# Fitting an antibody Fv to the iron-only hydrogenase system regulator

This site on the iron-only hydrogenase system regulator mixes charged, polar and nonpolar side chains across helix and neighbouring strands. A binder has to cover the greasy parts while compensating any polar group it takes away from water. The structures here are modelled, so read every effect on binding as a prediction rather than a measurement.

Target sequence: MKKVAVISAILEEPKECQFKFNEVVSGFKGIIKGRMGIPCEEEGVSIVCIAVVGEMDTINSLTGKLGNIPHVSVKTSISKKEV

Starting antibody Fv: VH: QVQLVQSGAEVKKPGASVKVSCKAFGYTFTGHYIHWVRQAPGQGLEWVGWIKLKSGTTNYAQKFQGRVTMTRDTSISTAYMELSRLRSDDTAVYYCARDLDWYINLGIWGQGTMVTVSS VL: DIQMTQSPSSVSASVGDRVTIACRASESIFNDLNWYQQRPGKAPQLLIYAASYLHSGVPSRFSGSGSGTDFTLTINSLQPEDFATYYCQQAYSPHLTFGGGTKLEIK

Computed backbone of the complex, before any changes:
């Protein structure tokens, strides 16, 4: 049973975490519908939003792995609608 | 202003090694990556690898794995690339480049070092 | 490694023309794409990062667009100094790769 979700992430130290962040995301490309990254030069952070459609366990695994990366803050918003 | 100044041109024979230096001037040597990019005459850009200046961690393109070594000396703000077992198709201009302060890109480039490999 | 394919390999244009250069990645790199300009005999210079963000000092006639696998560099109203070779480069993977380049020549 698939869910629609948005994962919002802030990379507090992009140069330290960007490649690991991307590596984790690459392991979940099967559920990713889109990603938007916004480099915030003055703030020294990067904002990344990831649209996903997949099984809840897979979405939770992605969220957890991203949240375990030092300097990455994540939140996941999950739609009530099943697809 | 941040500036990268590279060592001078080198002429080498096949089988030899070359070590190119890249000295950083200005601020913030250790917070960055140094990338090495080469360009054979009349050809495009080819990424060789990078080194994280703080940790010394390296990543090399597969083509160069086993022949390239990247190091740095933080006390003199200098990065190095050594390429061994040179062959004629290693003839190229070798650039060092640094990322911008907050994003991984090639925002600041050295002037290039011509390495010629000929018998 | 992620392969980057540029097209065309060369283009002839006149001052004042609009030129579009394409870059395609072999797999999604989202918006982690950079563009560089290299004038003859000089080191490359960063033009655009993160697909669409102009580097400091780059004229507004340059613009970048795209996400995923397909990307475009556009130069509006070409100037004499714009005749150079342009490279795209992905920074998504720690194994960085460049496109083959597009040479922009005076017609």
């Amino acid at each position: 049973m698939k869910k629609v979700a948005v994962i919002s992430a802030i990379l507090e130290e992009p140069k330290e975490c960007q490649f690991k962040f991307n590596e984790v995301v690459s392991g979940f490309k099967g559920i990713i519908k889109g990603r938007m990254g916004i480099p915030c030069e003055e703030e020294g952070v990067s904002i990344v939003c990831i649209a996903v459609v997949g099984e809840m366990d897979t979405i939770n695994s992605l969220t957890g792995k991203l949240g375990n990366i030092p300097h990455v803050s994540v939140k996941t918003s999950i739609s009530k609608k099943e697809v | 202003q941040v500036q990268l100044v590279q060592s001078g041109a080198e002429v080498k024979k096949p089988g030899a090694s070359v070590k190119v230096s890249c000295k950083a001037f200005g601020y913030t040597f250790t917070g960055h990556y140094i990338h090495w990019v080469r360009q054979a005459p009349g050809q495009g850009l080819e990424w060789v690898g990078w080194i994280k200046l703080k940790s010394g961690t390296t990543n090399y393109a597969q083509k160069f794995q086993g022949r390239v070594t990247m190091t740095r000396d933080t006390s003199i703000s200098t990065a190095y690339m050594e390429l061994s077992r040179l062959r004629s198709d290693d003839t190229a201009v070798y650039y060092c480049a640094r990322d911008l302060d907050w994003y991984i890109n090639l925002g600041i480039w050295g002037q290039g070092t011509m390495v010629t490999v000929s018998s | 490694d992620i392969q980057m394919t540029q097209s065309p390999s060369s283009v002839s244009a006149s001052v004042g023309d609009r030129v579009t250069i394409a870059c395609r990645a072999s797999e999604s790199i989202f918006n982690d794409l950079n563009w560089y300009q290299q004038r003859p005999g000089k080191a490359p210079q960063l033009l655009i990062y993160a697909a669409s963000y102009l580097h400091s000092g780059v004229p507004s006639r340059f613009s970048g667009s795209g996400s995923g696998t397909d990307f475009t560099l556009t130069i509006n109203s070409l100037q004499p100094e714009d005749f150079a070779t342009y490279y795209c480069q992905q920074a998504y993977s720690p194994h960085l790769t460049f496109g083959g380049g597009t040479k922009l020549e005076i017609k």

Numbering runs sequentially along each chain and follows no antibody convention.

## Light-chain Tyr53 to Ile

On this prediction, light-chain Tyr53 to Ile would make binding about the same. The tyrosine, in CDR-L2, rests against target Pro39, and isoleucine does likewise. A branched hydrocarbon apparently covers the proline as adequately as an aromatic ring. The starting design stays in place.

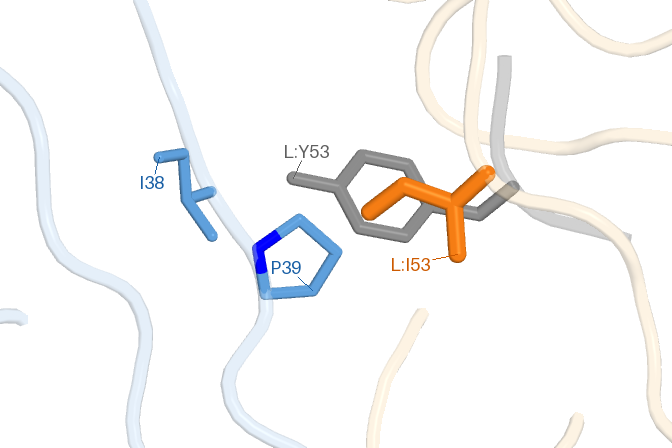
Light-chain Tyr53 to Ile beside target Ile38 and Pro39, with the old side chain gray, the new one orange and target residues blue. These views use one predicted model apiece and draw its polar contacts as dashes; the text counts only contacts that most of the models share.

## Light-chain Phe30 to Asn

With light-chain Phe30 changed to Asn, the binder is expected to bind about as tightly. This CDR-L1 ring lies across target Val25, Ile32 and Arg35, whereas asparagine reaches only the arginine. Light-chain Asp32 also loses its salt bridge to that arginine. Neither loss seems to cost much, but nothing is gained, so Phe30 stays.

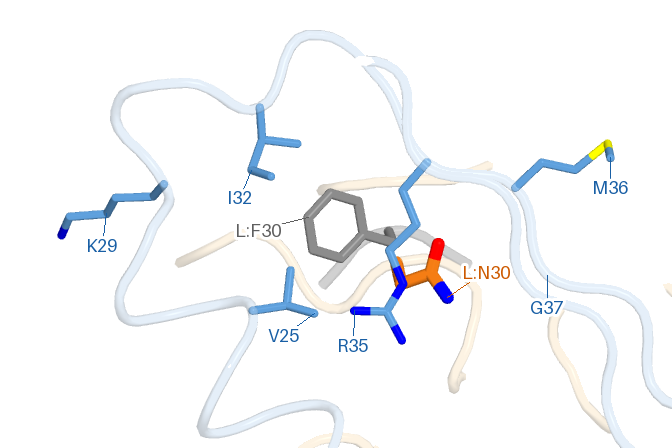
Light-chain Phe30 to Asn near target Val25, Ile32 and Arg35.

## Light-chain Asp32 to Asn

Assessed with light-chain Asp32 changed to Asn, the binder is predicted to outperform the best design so far. The CDR-L1 aspartate hydrogen-bonds to target Asn22 and pairs with target Arg35. Asparagine only grazes these and target Gln18, while light-chain Leu96 gains contact with target Phe19. Perhaps desolvating the carboxylate costs more than its salt bridge repays. The mutation is carried forward.

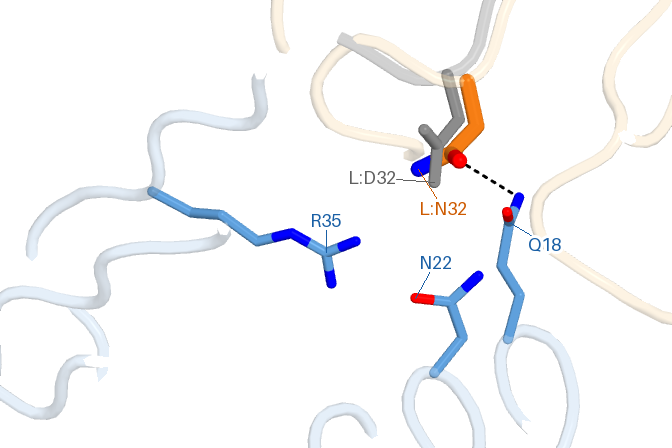
Light-chain Asp32 to Asn among target Gln18, Asn22 and Arg35.

## Light-chain Tyr53 to Glu

For light-chain Tyr53 to Glu, the model expects binding to fall. Glutamate still meets target Pro39, as tyrosine and isoleucine do, so the difference probably lies in its chemistry. A proline ring offers a carboxylate neither a countercharge nor a hydrogen bond donor. Tyrosine is retained.

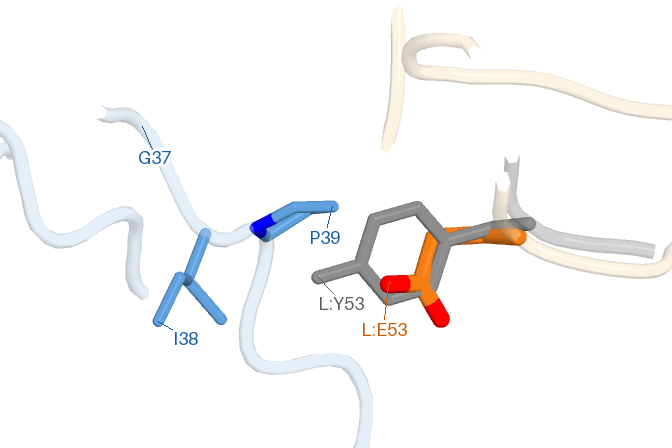
Light-chain Tyr53 to Glu alongside target Gly37, Ile38 and Pro39.

## Heavy-chain Tyr33 to Pro

If heavy-chain Tyr33 becomes Pro, the predicted verdict for binding is severe impairment. This CDR-H1 tyrosine hydrogen-bonds to the backbone of target Lys15 and leans on both that lysine and target Phe19. The candidate cannot be placed reliably on the target. Proline removes the aromatic ring and constrains the backbone, and either could be responsible. It is dropped.

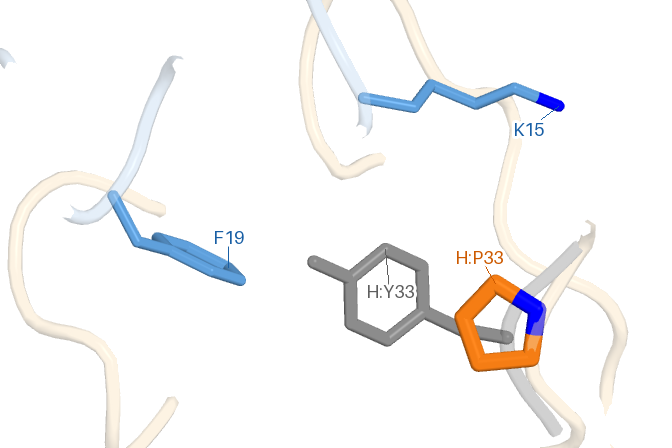
Heavy-chain Tyr33 to Pro, laid onto the earlier design's pose, with target Lys15 and Phe19.

## Light-chain Tyr53 to His and Ser93 to Gly

On this prediction, light-chain Tyr53 to His together with Ser93 to Gly would make binding much weaker. Histidine stays against target Pro39, and the CDR-L3 glycine, like the serine, hardly reaches target Phe19. Heavy-chain Trp102 even gains contact with target Pro39 and Cys40, so the contacts do not explain the drop. A more polar ring or a looser loop might contribute. Neither mutation is kept.

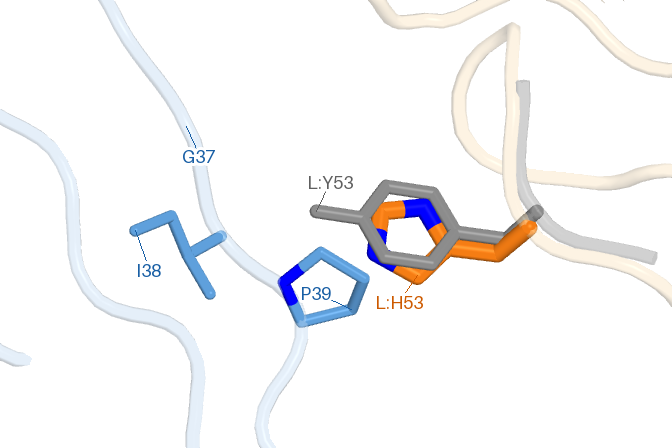
Light-chain Tyr53 to His next to target Gly37, Ile38 and Pro39.

## Light-chain Phe30 to Tyr and Ala91 to Ile

With light-chain Phe30 to Tyr and Ala91 to Ile, the binder is expected to bind more tightly. Tyrosine covers target Val25, Ile32 and Arg35, just as phenylalanine does. In CDR-L3, the alanine only skims the target, whereas isoleucine hydrogen-bonds through its backbone to target Gln18.

Elsewhere, heavy-chain Trp102 settles against target Pro39 and Gly44, and heavy-chain Tyr33 loses contact with target Phe19. This suggests a small reseating of the interface, though neither mutation can take the credit alone. Both go forward.

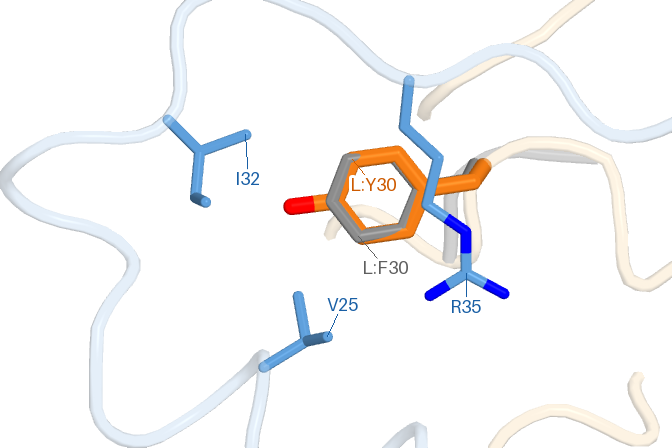
Light-chain Phe30 to Tyr with target Val25, Ile32 and Arg35.

## Light-chain Tyr92 to Ser

Assessed with light-chain Tyr92 changed to Ser, the binder is predicted to fall far short of the best design so far. This CDR-L3 tyrosine lies against target Asn22, exchanges hydrogen bonds with it and also bonds to target Ser26. With serine, the model finds no dependable binding arrangement. A hydroxyl on so short a side chain presumably cannot replace the ring's reach and surface. Tyrosine stays.

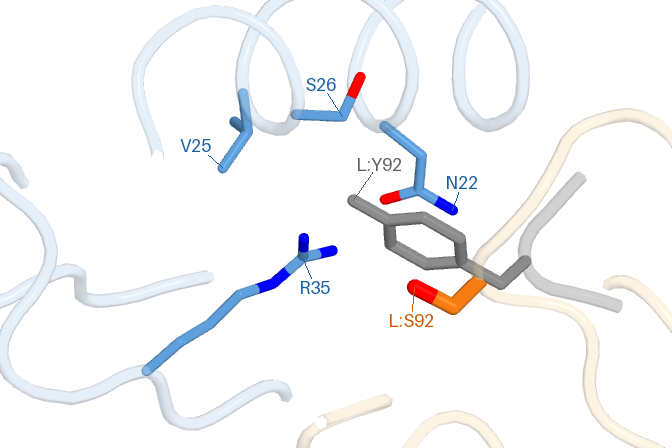
Light-chain Tyr92 to Ser near target Asn22, Val25, Ser26 and Arg35.

## Heavy-chain Asp99 to Asn and light-chain Tyr53 to Phe

For heavy-chain Asp99 to Asn with light-chain Tyr53 to Phe, the model expects binding to fall sharply. Beforehand, the CDR-H3 aspartate forms a salt bridge with target Lys15 and the tyrosine touches target Pro39. Afterwards, the placement is too uncertain to interpret. I suspect the lost charge, since light-chain position 53 tolerates isoleucine, which also lacks a hydroxyl, but the pair does not isolate it. Both are discarded.

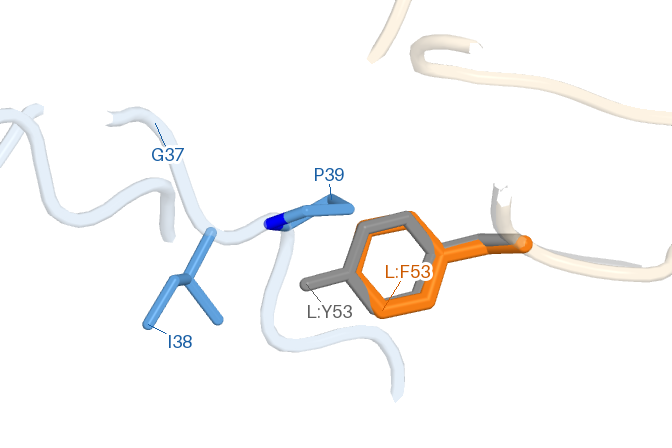
Light-chain Tyr53 to Phe, laid onto the earlier design's pose, with target Gly37, Ile38 and Pro39.

## Light-chain Tyr30 to Trp

If light-chain Tyr30 becomes Trp, the computed verdict for binding is essentially no change. The larger ring keeps target Ile32 and Arg35 and trades target Val25 for Gly34. Together with the asparagine candidate, this suggests a position fairly indifferent to size. Tyrosine remains.

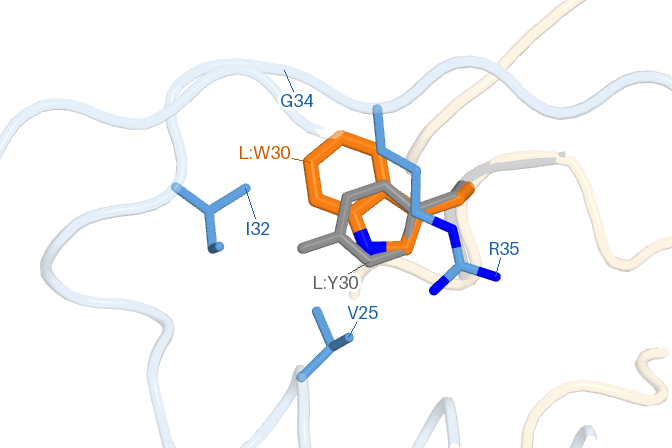
Light-chain Tyr30 to Trp beside target Val25, Ile32, Gly34 and Arg35.

## Heavy-chain Trp102 to Arg and light-chain Asn32 to Leu

On this prediction, heavy-chain Trp102 to Arg with light-chain Asn32 to Leu would make binding far weaker. The CDR-H3 tryptophan spreads over target Pro14, Pro39, Cys40, Glu41 and Gly44. Arginine retains only Gly44 of these, hydrogen-bonding to its backbone, and makes a main-chain bond with target Lys15. Leucine forfeits the hydrogen bond that the asparagine now makes to target Gln18.

Heavy-chain Tyr103 picks up target Pro14, Cys40 and Glu41, apparently without making up the difference. Losing the indole, the amide or both could explain the result, and neither mutation is adopted.

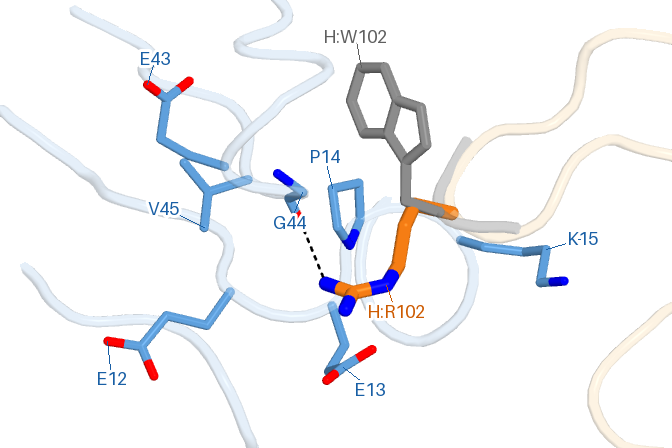
Heavy-chain Trp102 to Arg among target Pro14, Lys15, Gly44 and Val45.

## Heavy-chain Tyr33 to Trp

With heavy-chain Tyr33 changed to Trp, the binder is expected to bind more tightly. In the best design so far, the tyrosine offers just its hydrogen bond to the backbone of target Lys15. Tryptophan gives that up and lies against both the lysine and target Phe19. Burying their nonpolar surfaces under a broad ring is plausibly worth more than a bond that water can also supply. Tryptophan is carried forward.

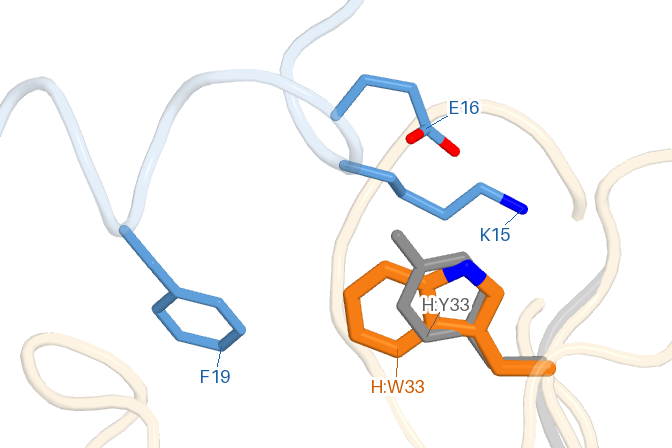
Heavy-chain Tyr33 to Trp with target Lys15, Glu16 and Phe19.

## Heavy-chain Lys52 to Asn

Assessed with heavy-chain Lys52 changed to Asn, the binder is predicted to underperform the best design so far. The CDR-H2 lysine forms a salt bridge with target Glu16, which the shorter, neutral asparagine scarcely reaches. Heavy-chain Trp33 also comes away from target Lys15, so the cost may include both charge pairing and nearby packing. Lysine is kept.

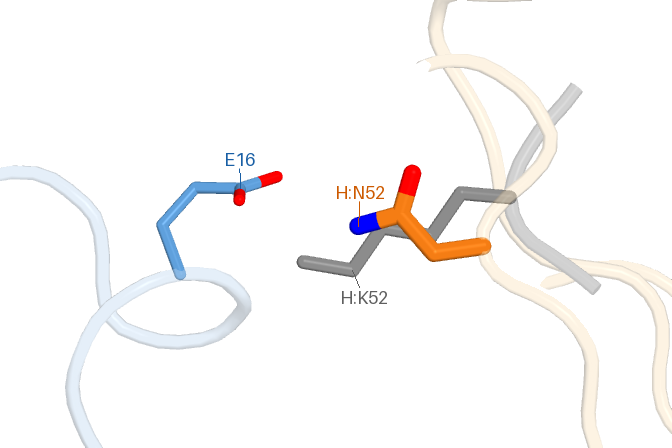
Heavy-chain Lys52 to Asn beside target Glu16.

## Light-chain Ala50 to Tyr and Pro94 to Trp

For light-chain Ala50 to Tyr with Pro94 to Trp, the model expects binding to fall. In CDR-L2, tyrosine extends the alanine's contact with target Pro39 to target Gly37 and Ile38. In CDR-L3, tryptophan meets target Phe19 as proline does. Heavy-chain Trp102 gains a main-chain hydrogen bond with target Lys15, but light-chain Asn32 loses its bond to target Gln18. Extra bulk at either position may shift the fit, and the pair is left behind.

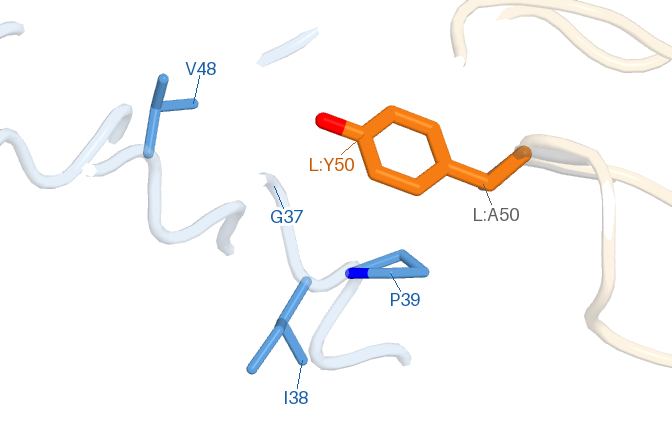
Light-chain Ala50 to Tyr near target Gly37, Ile38, Pro39 and Val48.

## Light-chain Tyr92 to Phe

If light-chain Tyr92 becomes Phe, the predicted verdict for binding is little or no change. The hydrogen bonds to target Ser26 and the backbone of target Asn22 disappear, while the ring contact and the residue's own backbone bond to that asparagine persist. Set beside the serine candidate, this suggests that the ring matters much more than the hydroxyl. The design keeps tyrosine.

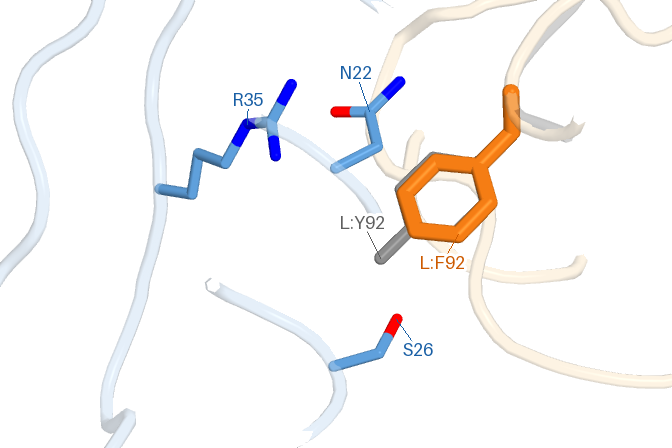
Light-chain Tyr92 to Phe with target Asn22, Ser26 and Arg35.

## Heavy-chain Tyr103 to Leu

On this prediction, heavy-chain Tyr103 to Leu would make binding weaker. The CDR-H3 tyrosine only brushes target Pro14, Lys15, Gln18, Pro39 and Ser46, while leucine sits more squarely on Pro14. Again, heavy-chain Trp102 gains a main-chain bond with target Lys15 as light-chain Asn32 loses target Gln18. The tyrosine may therefore help position its neighbours, and it is retained.

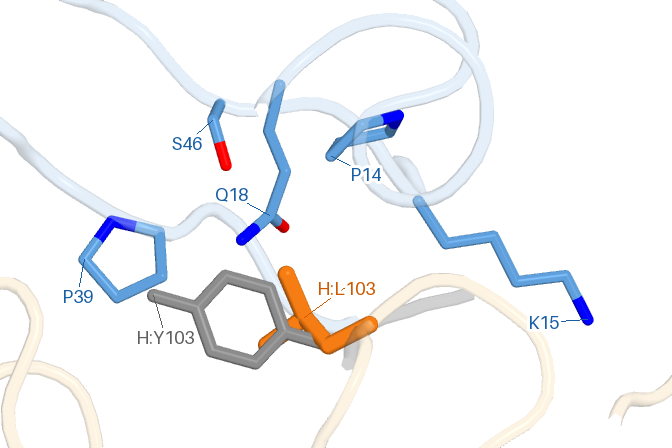
Heavy-chain Tyr103 to Leu among target Pro14, Lys15, Gln18, Pro39 and Ser46.

## The design with the retained mutations

The best design overall combines light-chain Asp32 to Asn, Phe30 to Tyr and Ala91 to Ile with heavy-chain Tyr33 to Trp. It is predicted to bind far better than the start, and its interface is modelled with confidence.

Final sequences: VH: QVQLVQSGAEVKKPGASVKVSCKAFGYTFTGHWIHWVRQAPGQGLEWVGWIKLKSGTTNYAQKFQGRVTMTRDTSISTAYMELSRLRSDDTAVYYCARDLDWYINLGIWGQGTMVTVSS VL: DIQMTQSPSSVSASVGDRVTIACRASESIYNNLNWYQQRPGKAPQLLIYAASYLHSGVPSRFSGSGSGTDFTLTINSLQPEDFATYYCQQIYSPHLTFGGGTKLEIK

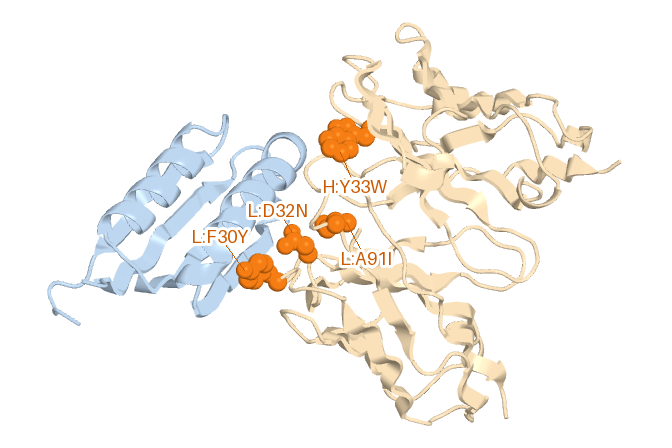
The whole final complex, with the target pale blue, the binder pale orange and side chains that differ from the start as orange spheres.

## What this target wants from a binder

Around target Lys15, Glu16 and Phe19, the predictions favor complementary charges beside broad nonpolar cover. That means a lysine at heavy-chain 52, a tryptophan at heavy-chain 33 and probably an aspartate at heavy-chain 99. Heavy-chain Trp50 and Ile104 and light-chain Pro94 and Leu96 complete the packing around the target phenylalanine.

Along target Gln18 and Asn22, they favor an aromatic ring at light-chain 92 and a neutral amide at light-chain 32. Light-chain Ile91 is supported only together with Tyr30, a position that otherwise looks permissive. Near target Pro39, they favor tyrosine or isoleucine at light-chain 53, tyrosine at heavy-chain 103 and probably tryptophan at heavy-chain 102.

They argue against carboxylates at light-chain 32 and 53, proline at heavy-chain 33, serine at light-chain 92, and enlarging light-chain 50 and 94 together. Judge each polar contact in its setting, because predicted binding improves here when one salt bridge is removed and declines when another is.